# Nanobody substitutions against a T5 Orf172 domain protein

The target was a bacteriophage T5 Orf172 DNA-binding domain-containing protein from Gammaproteobacteria, and the binder was a nanobody (VHH).

Target sequence: MAGKSPKGPGYIYIFVNETNPNEVKIGLSINPVARRKQLHSTGTAKPMYIHSVWEVPNMKEAETIAHEVMKGHRVNPKREFFHLVPEEAALDLETPHQHFGGHDLADEYIYTIAGLIEDAWEYCDIDYTQVKGNTYY

Starting nanobody: EVQLVESGGGLVQPGGSLTLSCAASGFTFSNYRLAWYRQAPGKKRELVAGVYGLGITPYMDSVKGRFTISRDNAKNSVYLQMNSLRAEDTAVYYCAAIYAYDGNERYWGQGTLVTVSS

Predicted starting complex, target first:
Amino acid sequence: MAGKSPKGPGYIYIFVNETNPNEVKIGLSINPVARRKQLHSTGTAKPMYIHSVWEVPNMKEAETIAHEVMKGHRVNPKREFFHLVPEEAALDLETPHQHFGGHDLADEYIYTIAGLIEDAWEYCDIDYTQVKGNTYY
Amino acid sequence: EVQLVESGGGLVQPGGSLTLSCAASGFTFSNYRLAWYRQAPGKKRELVAGVYGLGITPYMDSVKGRFTISRDNAKNSVYLQMNSLRAEDTAVYYCAAIYAYDGNERYWGQGTLVTVSS
Repeated sequence: MAGKSPKGPGYIYIFVNETNPNEVKIGLSINPVARRKQLHSTGTAKPMYIHSVWEVPNMKEAETIAHEVMKGHRVNPKREFFHLVPEEAALDLETPHQHFGGHDLADEYIYTIAGLIEDAWEYCDIDYTQVKGNTYY
Repeated sequence: EVQLVESGGGLVQPGGSLTLSCAASGFTFSNYRLAWYRQAPGKKRELVAGVYGLGITPYMDSVKGRFTISRDNAKNSVYLQMNSLRAEDTAVYYCAAIYAYDGNERYWGQGTLVTVSS
């Protein structure tokens, strides 16, 4: 968002590529809905959906920690995209997961990643609150 | 009523081993991440090891290779096997259960003391 400081309050998000659930974007925004629309609107856009959002007091600090947690999964060092699993296992991500009412395996990986990020924030004394979709748009 | 009850703490010599256990009740165990935290006097509580979805088990750097966390969903229990114990491992160890889908929902046990001393 133009004119907003990434060192202030806002959100950390996980967006998922709608056509490749192995690919996620972990980033910061004061408005995750507007950020998603921006990524979609260029004609070369990746169609993404919002999976997880946290409110944080310092977006850049929280994002830096989240990216450090996920550094081994990064697709390209210049991009904020990550793969959940090695490419050979990617087809398995769409398997329905019976334990949580039909959530697919990709959801379980993303929630596991979310937990790793939250634990890193806890260790660094970073405040965070996971938020529902109806509170950030 | 959610309950987490730790056991297995005690006095042990450097280089020794202990196994901590935590029995859980009052919630659907499989929906929660399980973890061990510890707190030494004058220090903040820190994550030691976690057992998360899909068998992923984070460890703090100083315990990697020495500690092993595991869970037994049939017994609603989580364990911490501690080997090659050092004086710096002396702390009260806490079992924690964190809702997998909302990390703001957390429960803590009462803690069990581990003392590593000659």

The site centered on a helical stretch of the target from about L105 to Y123, which mixes nonpolar surface with the acidic E108, E118, D119 and E122. Target loops carrying F100 and Q130 flanked it. Numbering is sequential along each chain and follows no antibody scheme.

All structures and binding changes here were computed by a structure prediction model, not measured. Each mutant was built on and compared with the current lead, initially the starting nanobody.

## N31L

In CDR1, N31 rested against target F100. With leucine there, predicted binding was essentially unchanged, and the lead stayed. L31 found no steady partner, which suggests the original contact contributed little.

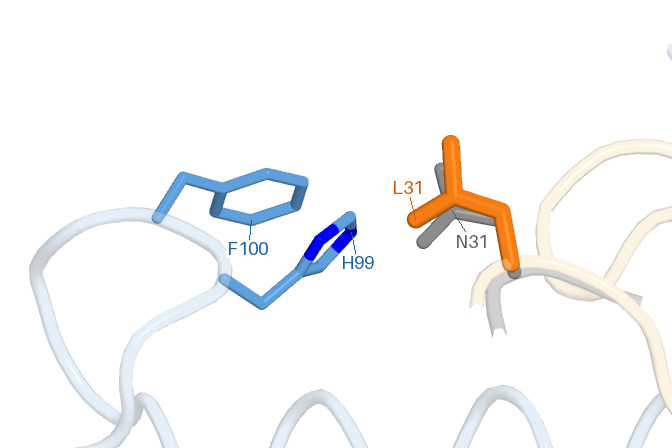
N31L beside target H99 and F100, with the old side chain gray, the new one orange and target residues blue. Throughout, dashed lines are the polar contacts of just the one model drawn; the text counts only contacts that most of the models share.

## L54N/N104S

L54 in CDR2 lay against target E108 and Y109, while N104 in CDR3 hydrogen-bonded to the backbone of target Q130. The mutant underperformed badly in silico and could not be placed reliably on the target. Losing leucine's nonpolar bulk or asparagine's reach could each have been responsible.

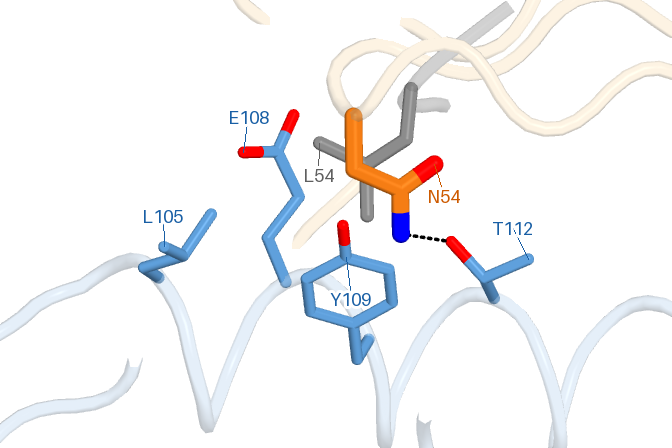
L54N with target L105, E108, Y109 and T112.

## P58M

P58 in CDR2 touched target L116. Methionine was predicted to stabilize the complex, making this the current lead. M58 reached both L116 and D119, and the target's D119 switched its salt bridge from binder R106 to R33. The longer side chain may have covered the helix better, or removing proline may have relaxed the backbone.

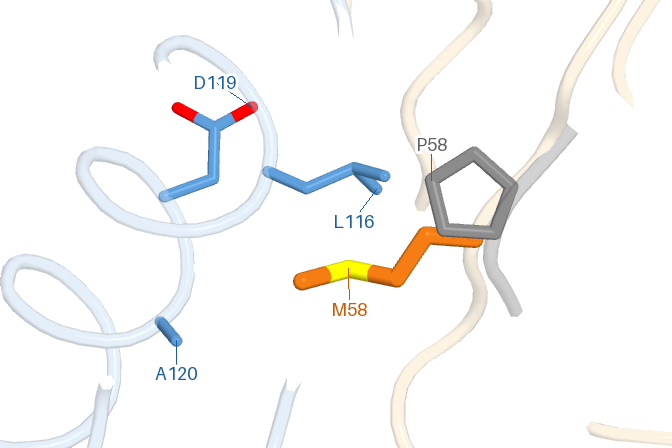
P58M with target L116, D119 and A120.

## Y52R/N104Y

Y52 in CDR2 lay across target T112, G115, L116 and D119, hydrogen-bonding to the last. Binder N104 now only grazed target T129 and Q130. Predicted binding was far weaker, and no dependable pose emerged. Arginine may be a poor substitute for a flat ring even near acidic residues, though the added bulk at 104 could also be to blame.

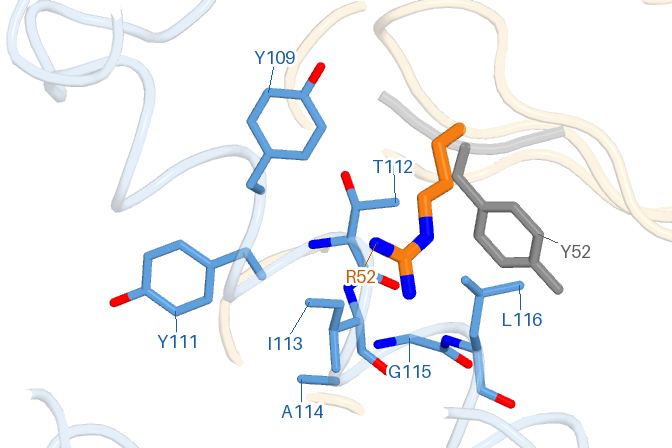
Y52R overlaid on the earlier lead's pose, with target residues including T112, G115 and L116.

## I56N/G103K

I56 in CDR2 contacted target T112 and L116, and the backbone of G103 in CDR3 hydrogen-bonded to target Q130. The pair was predicted to destabilize the complex severely. The pose was too uncertain to interpret, but a polar group on a nonpolar patch and crowding by lysine are both plausible causes.

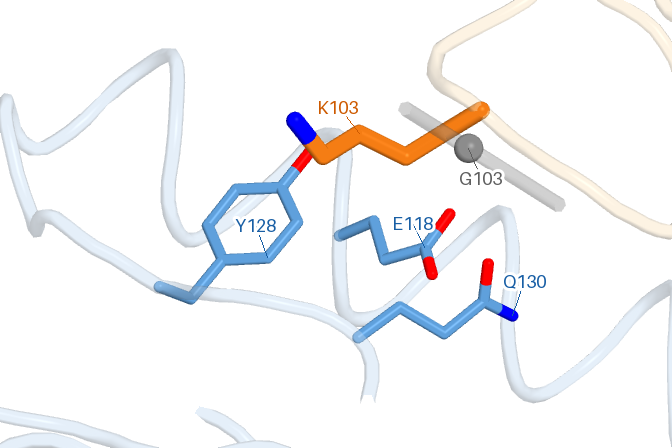
G103K with target E118, Y128 and Q130.

## L54I

In the current lead, binder L54 nestled among target F100, L105, E108 and Y109. Its isomer underperformed in silico and was dropped. I54 kept the helix contacts but lost F100. Branching next to the backbone probably fits this spot less well.

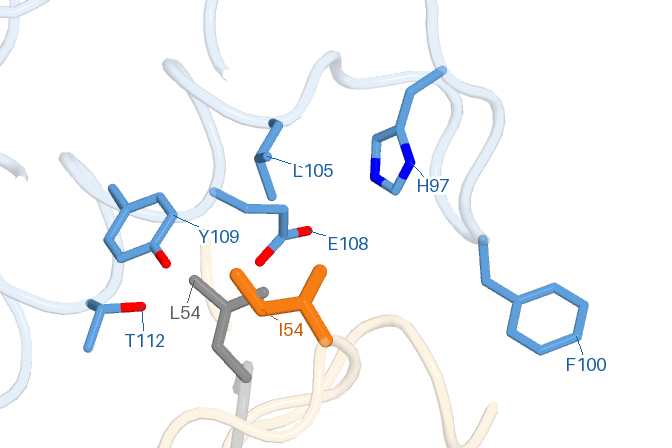
L54I with target residues including F100, L105, E108 and Y109.

## M58L/G103S

Binder M58 touched target L116 and D119, while G103 held target Q130 through its backbone alone. Predicted binding was stronger, and both substitutions were carried forward.

L58 only brushed its neighbors, but S103 kept the backbone bond and added side-chain hydrogen bonds to target E118 and Q130. Elsewhere, target E108 traded a hydrogen bond with binder Y101 for one with the L54 backbone. The small hydroxyl is an attractive explanation, although this mutant did not separate the two substitutions.

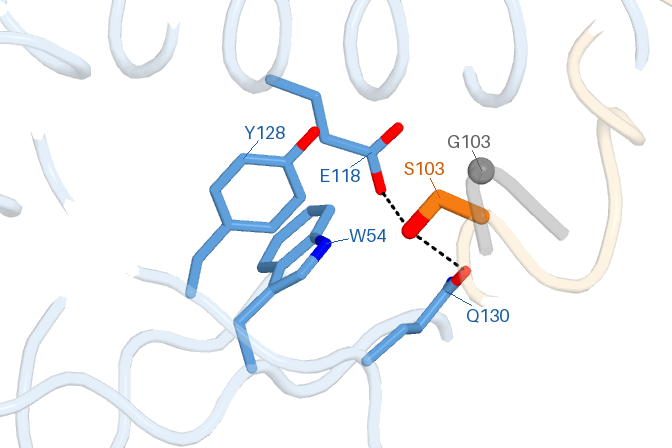
G103S with target W54, E118, Y128 and Q130.

## S103Q

Glutamine replaced the CDR3 serine that bonded to target E118 and Q130. This mutant fell far below the current lead in silico and had no trustworthy pose. Glutamine can also form hydrogen bonds, so its length was the likely problem.

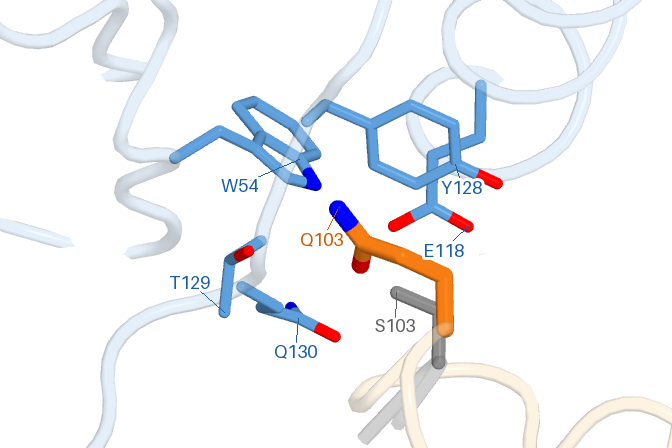
S103Q overlaid on the earlier lead's pose, near target W54, E118, Y128 and Q130.

## R33I/S103A

R33 in CDR1 lay against target G115 and formed salt bridges with E118 and D119, while binder S103 bonded to target E118 and Q130. Predicted binding weakened sharply, leaving the binding mode unresolved. Both substitutions removed polar partners of E118, a plausible cost that cannot be assigned to either alone.

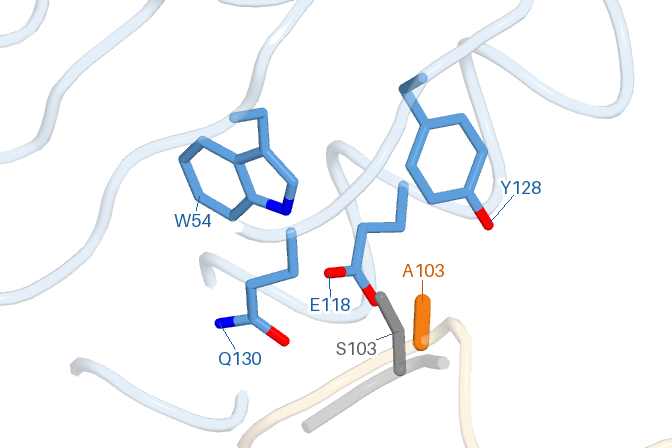
S103A overlaid on the earlier lead's pose, near target W54, E118, Y128 and Q130.

## S103V

Here valine replaced binder S103, the partner of target E118 and Q130. The substitution was predicted to destabilize the complex greatly. V103 kept the backbone bond to Q130 and pressed against target E118 and Y128, but the side-chain hydrogen bonds vanished, as did some contacts made by binder Y52, L54 and Y101. A branched hydrocarbon beside a carboxylate probably could not make up for the hydroxyl.

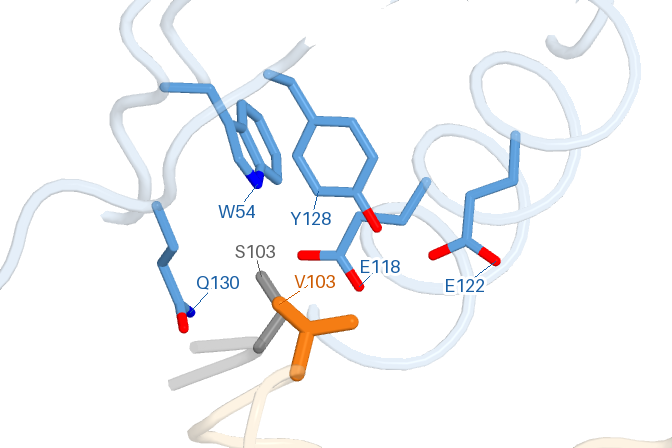
S103V with target W54, E118, E122, Y128 and Q130.

## Y101K

Y101 in CDR3 leaned on target F100 and Y111 and hydrogen-bonded to the F100 backbone. The lysine mutant outperformed the current lead in silico and replaced it.

K101 lay along target G101 and Y111, and binder S30 gained a backbone-to-backbone hydrogen bond with target F100. No new salt bridge appeared, so the benefit may have come from a slimmer side chain letting CDR1 settle against the target loop.

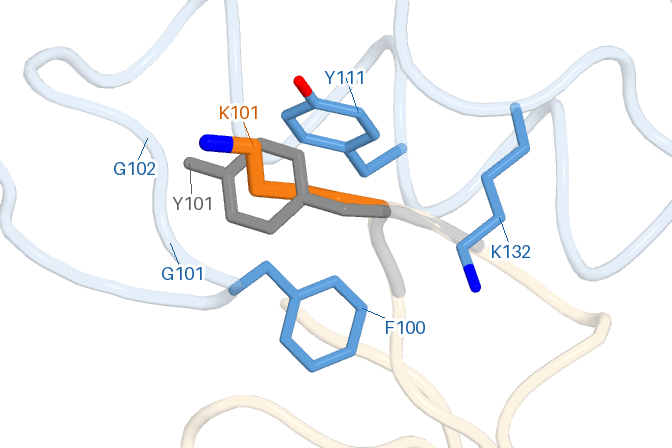
Y101K with target F100, G101, G102, Y111 and K132.

## Y52F/D102S

Binder Y52 spanned the target helix from T112 to D119 and hydrogen-bonded to D119, whereas D102 in CDR3 merely skimmed target Q130 and K132. Predicted binding was much weaker.

The nanobody shifted, with F52 retaining only target T112 and S102 lightly touching target Y111. Binder S30 and N31 lost hydrogen bonds to the F100 loop. The tyrosine hydroxyl may have fixed the binder's position on the helix, though D102S could have contributed.

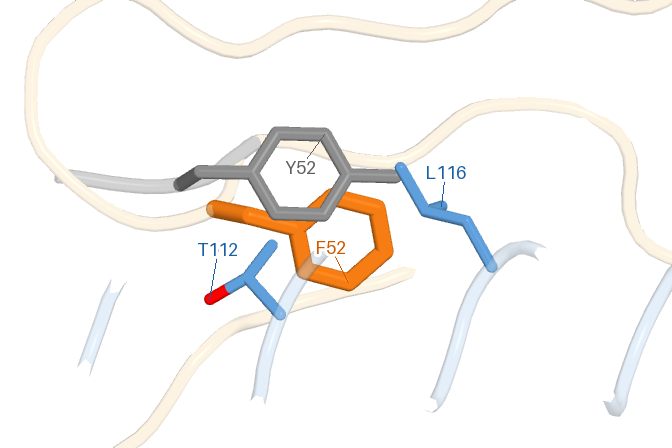
Y52F with target T112 and L116, the old binder overlaid on the new pose.

## N31S/L54F

Binder N31 touched target F100 and bonded to the backbones of F100 and G101. Binder L54 contacted target E108 and Y109, with a backbone bond to E108. The mutant was about level in silico, so the lead was retained. Those hydrogen bonds disappeared, but S31 still touched F100, and F54 added target L105. Either both substitutions were tolerated or their effects canceled.

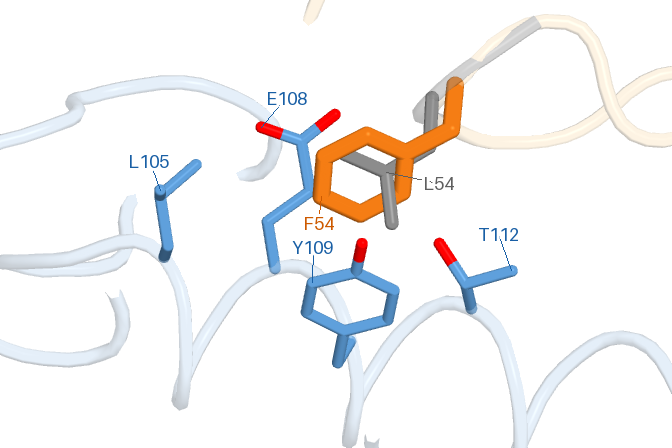
L54F with target L105, E108, Y109 and T112.

## D102E

Binder D102 sat at the fringe of target Q130 and K132. Lengthening it weakened predicted binding. E102 did form a salt bridge with K132, but the bond between binder S30 and target F100 was lost. A peripheral ion pair may have been worth less than a well-seated CDR1.

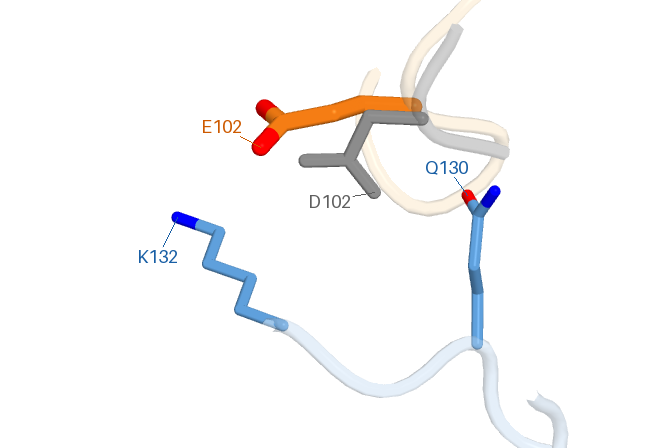
D102E with target Q130 and K132.

## G53L

G53 in CDR2 hydrogen-bonded through its backbone to target T112. Leucine underperformed it in silico. L53 reached target F100, but the T112 bond was lost, along with hydrogen bonds from binder S30, N31 and L54. The added bulk probably pushed the neighboring loops out of place.

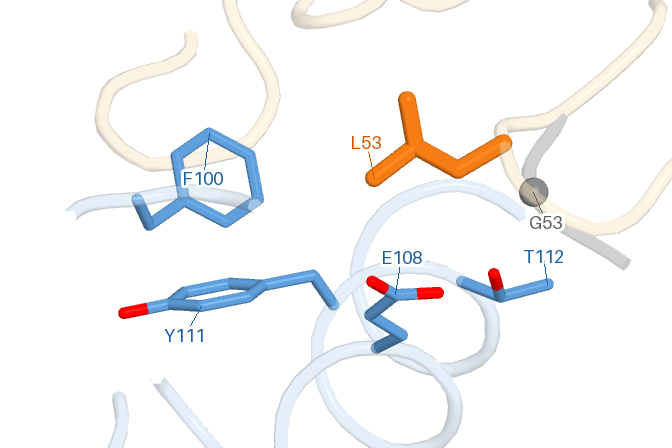
G53L with target F100, E108, Y111 and T112.

## The final design

The best design was the lead established by Y101K. It carried P58L/Y101K/G103S relative to the start, and its predicted binding was far stronger, with a confidently modeled interface.

Final nanobody: EVQLVESGGGLVQPGGSLTLSCAASGFTFSNYRLAWYRQAPGKKRELVAGVYGLGITLYMDSVKGRFTISRDNAKNSVYLQMNSLRAEDTAVYYCAAIYAKDSNERYWGQGTLVTVSS

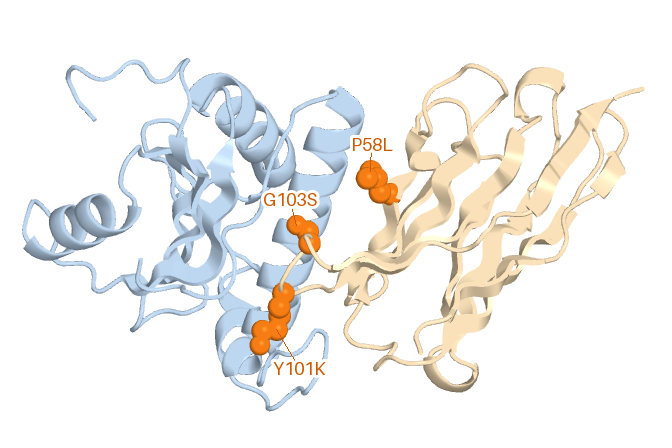
The final complex, with the target pale blue, the binder pale orange and side chains that differ from the start as orange spheres.

## What this target wants from a binder

The predictions favored a binder that covers the target helix and gives its acids polar partners. Binder Y52 lay over target T112, G115 and L116 while bonding to D119. Binder R33 paired with target E118 and D119, and binder R106 with target E122, although R106 was never varied. At binder 103, small, polar serine suited target E118 and Q130, while glutamine and valine were heavily penalized.

Around that core, the favored binder had nonpolar side chains at 54 and 56, with leucine preferred to isoleucine at 54. It had leucine at 58, where methionine had already beaten proline, glycine at 53 and lysine at 101. Position 31 appeared tolerant.

The predictions argued against bulk at binder 53 or 103 and a longer acid at 102. Replacing binder R33 or Y52, or making 54 or 56 polar, also looked costly, though that evidence came only from double mutants.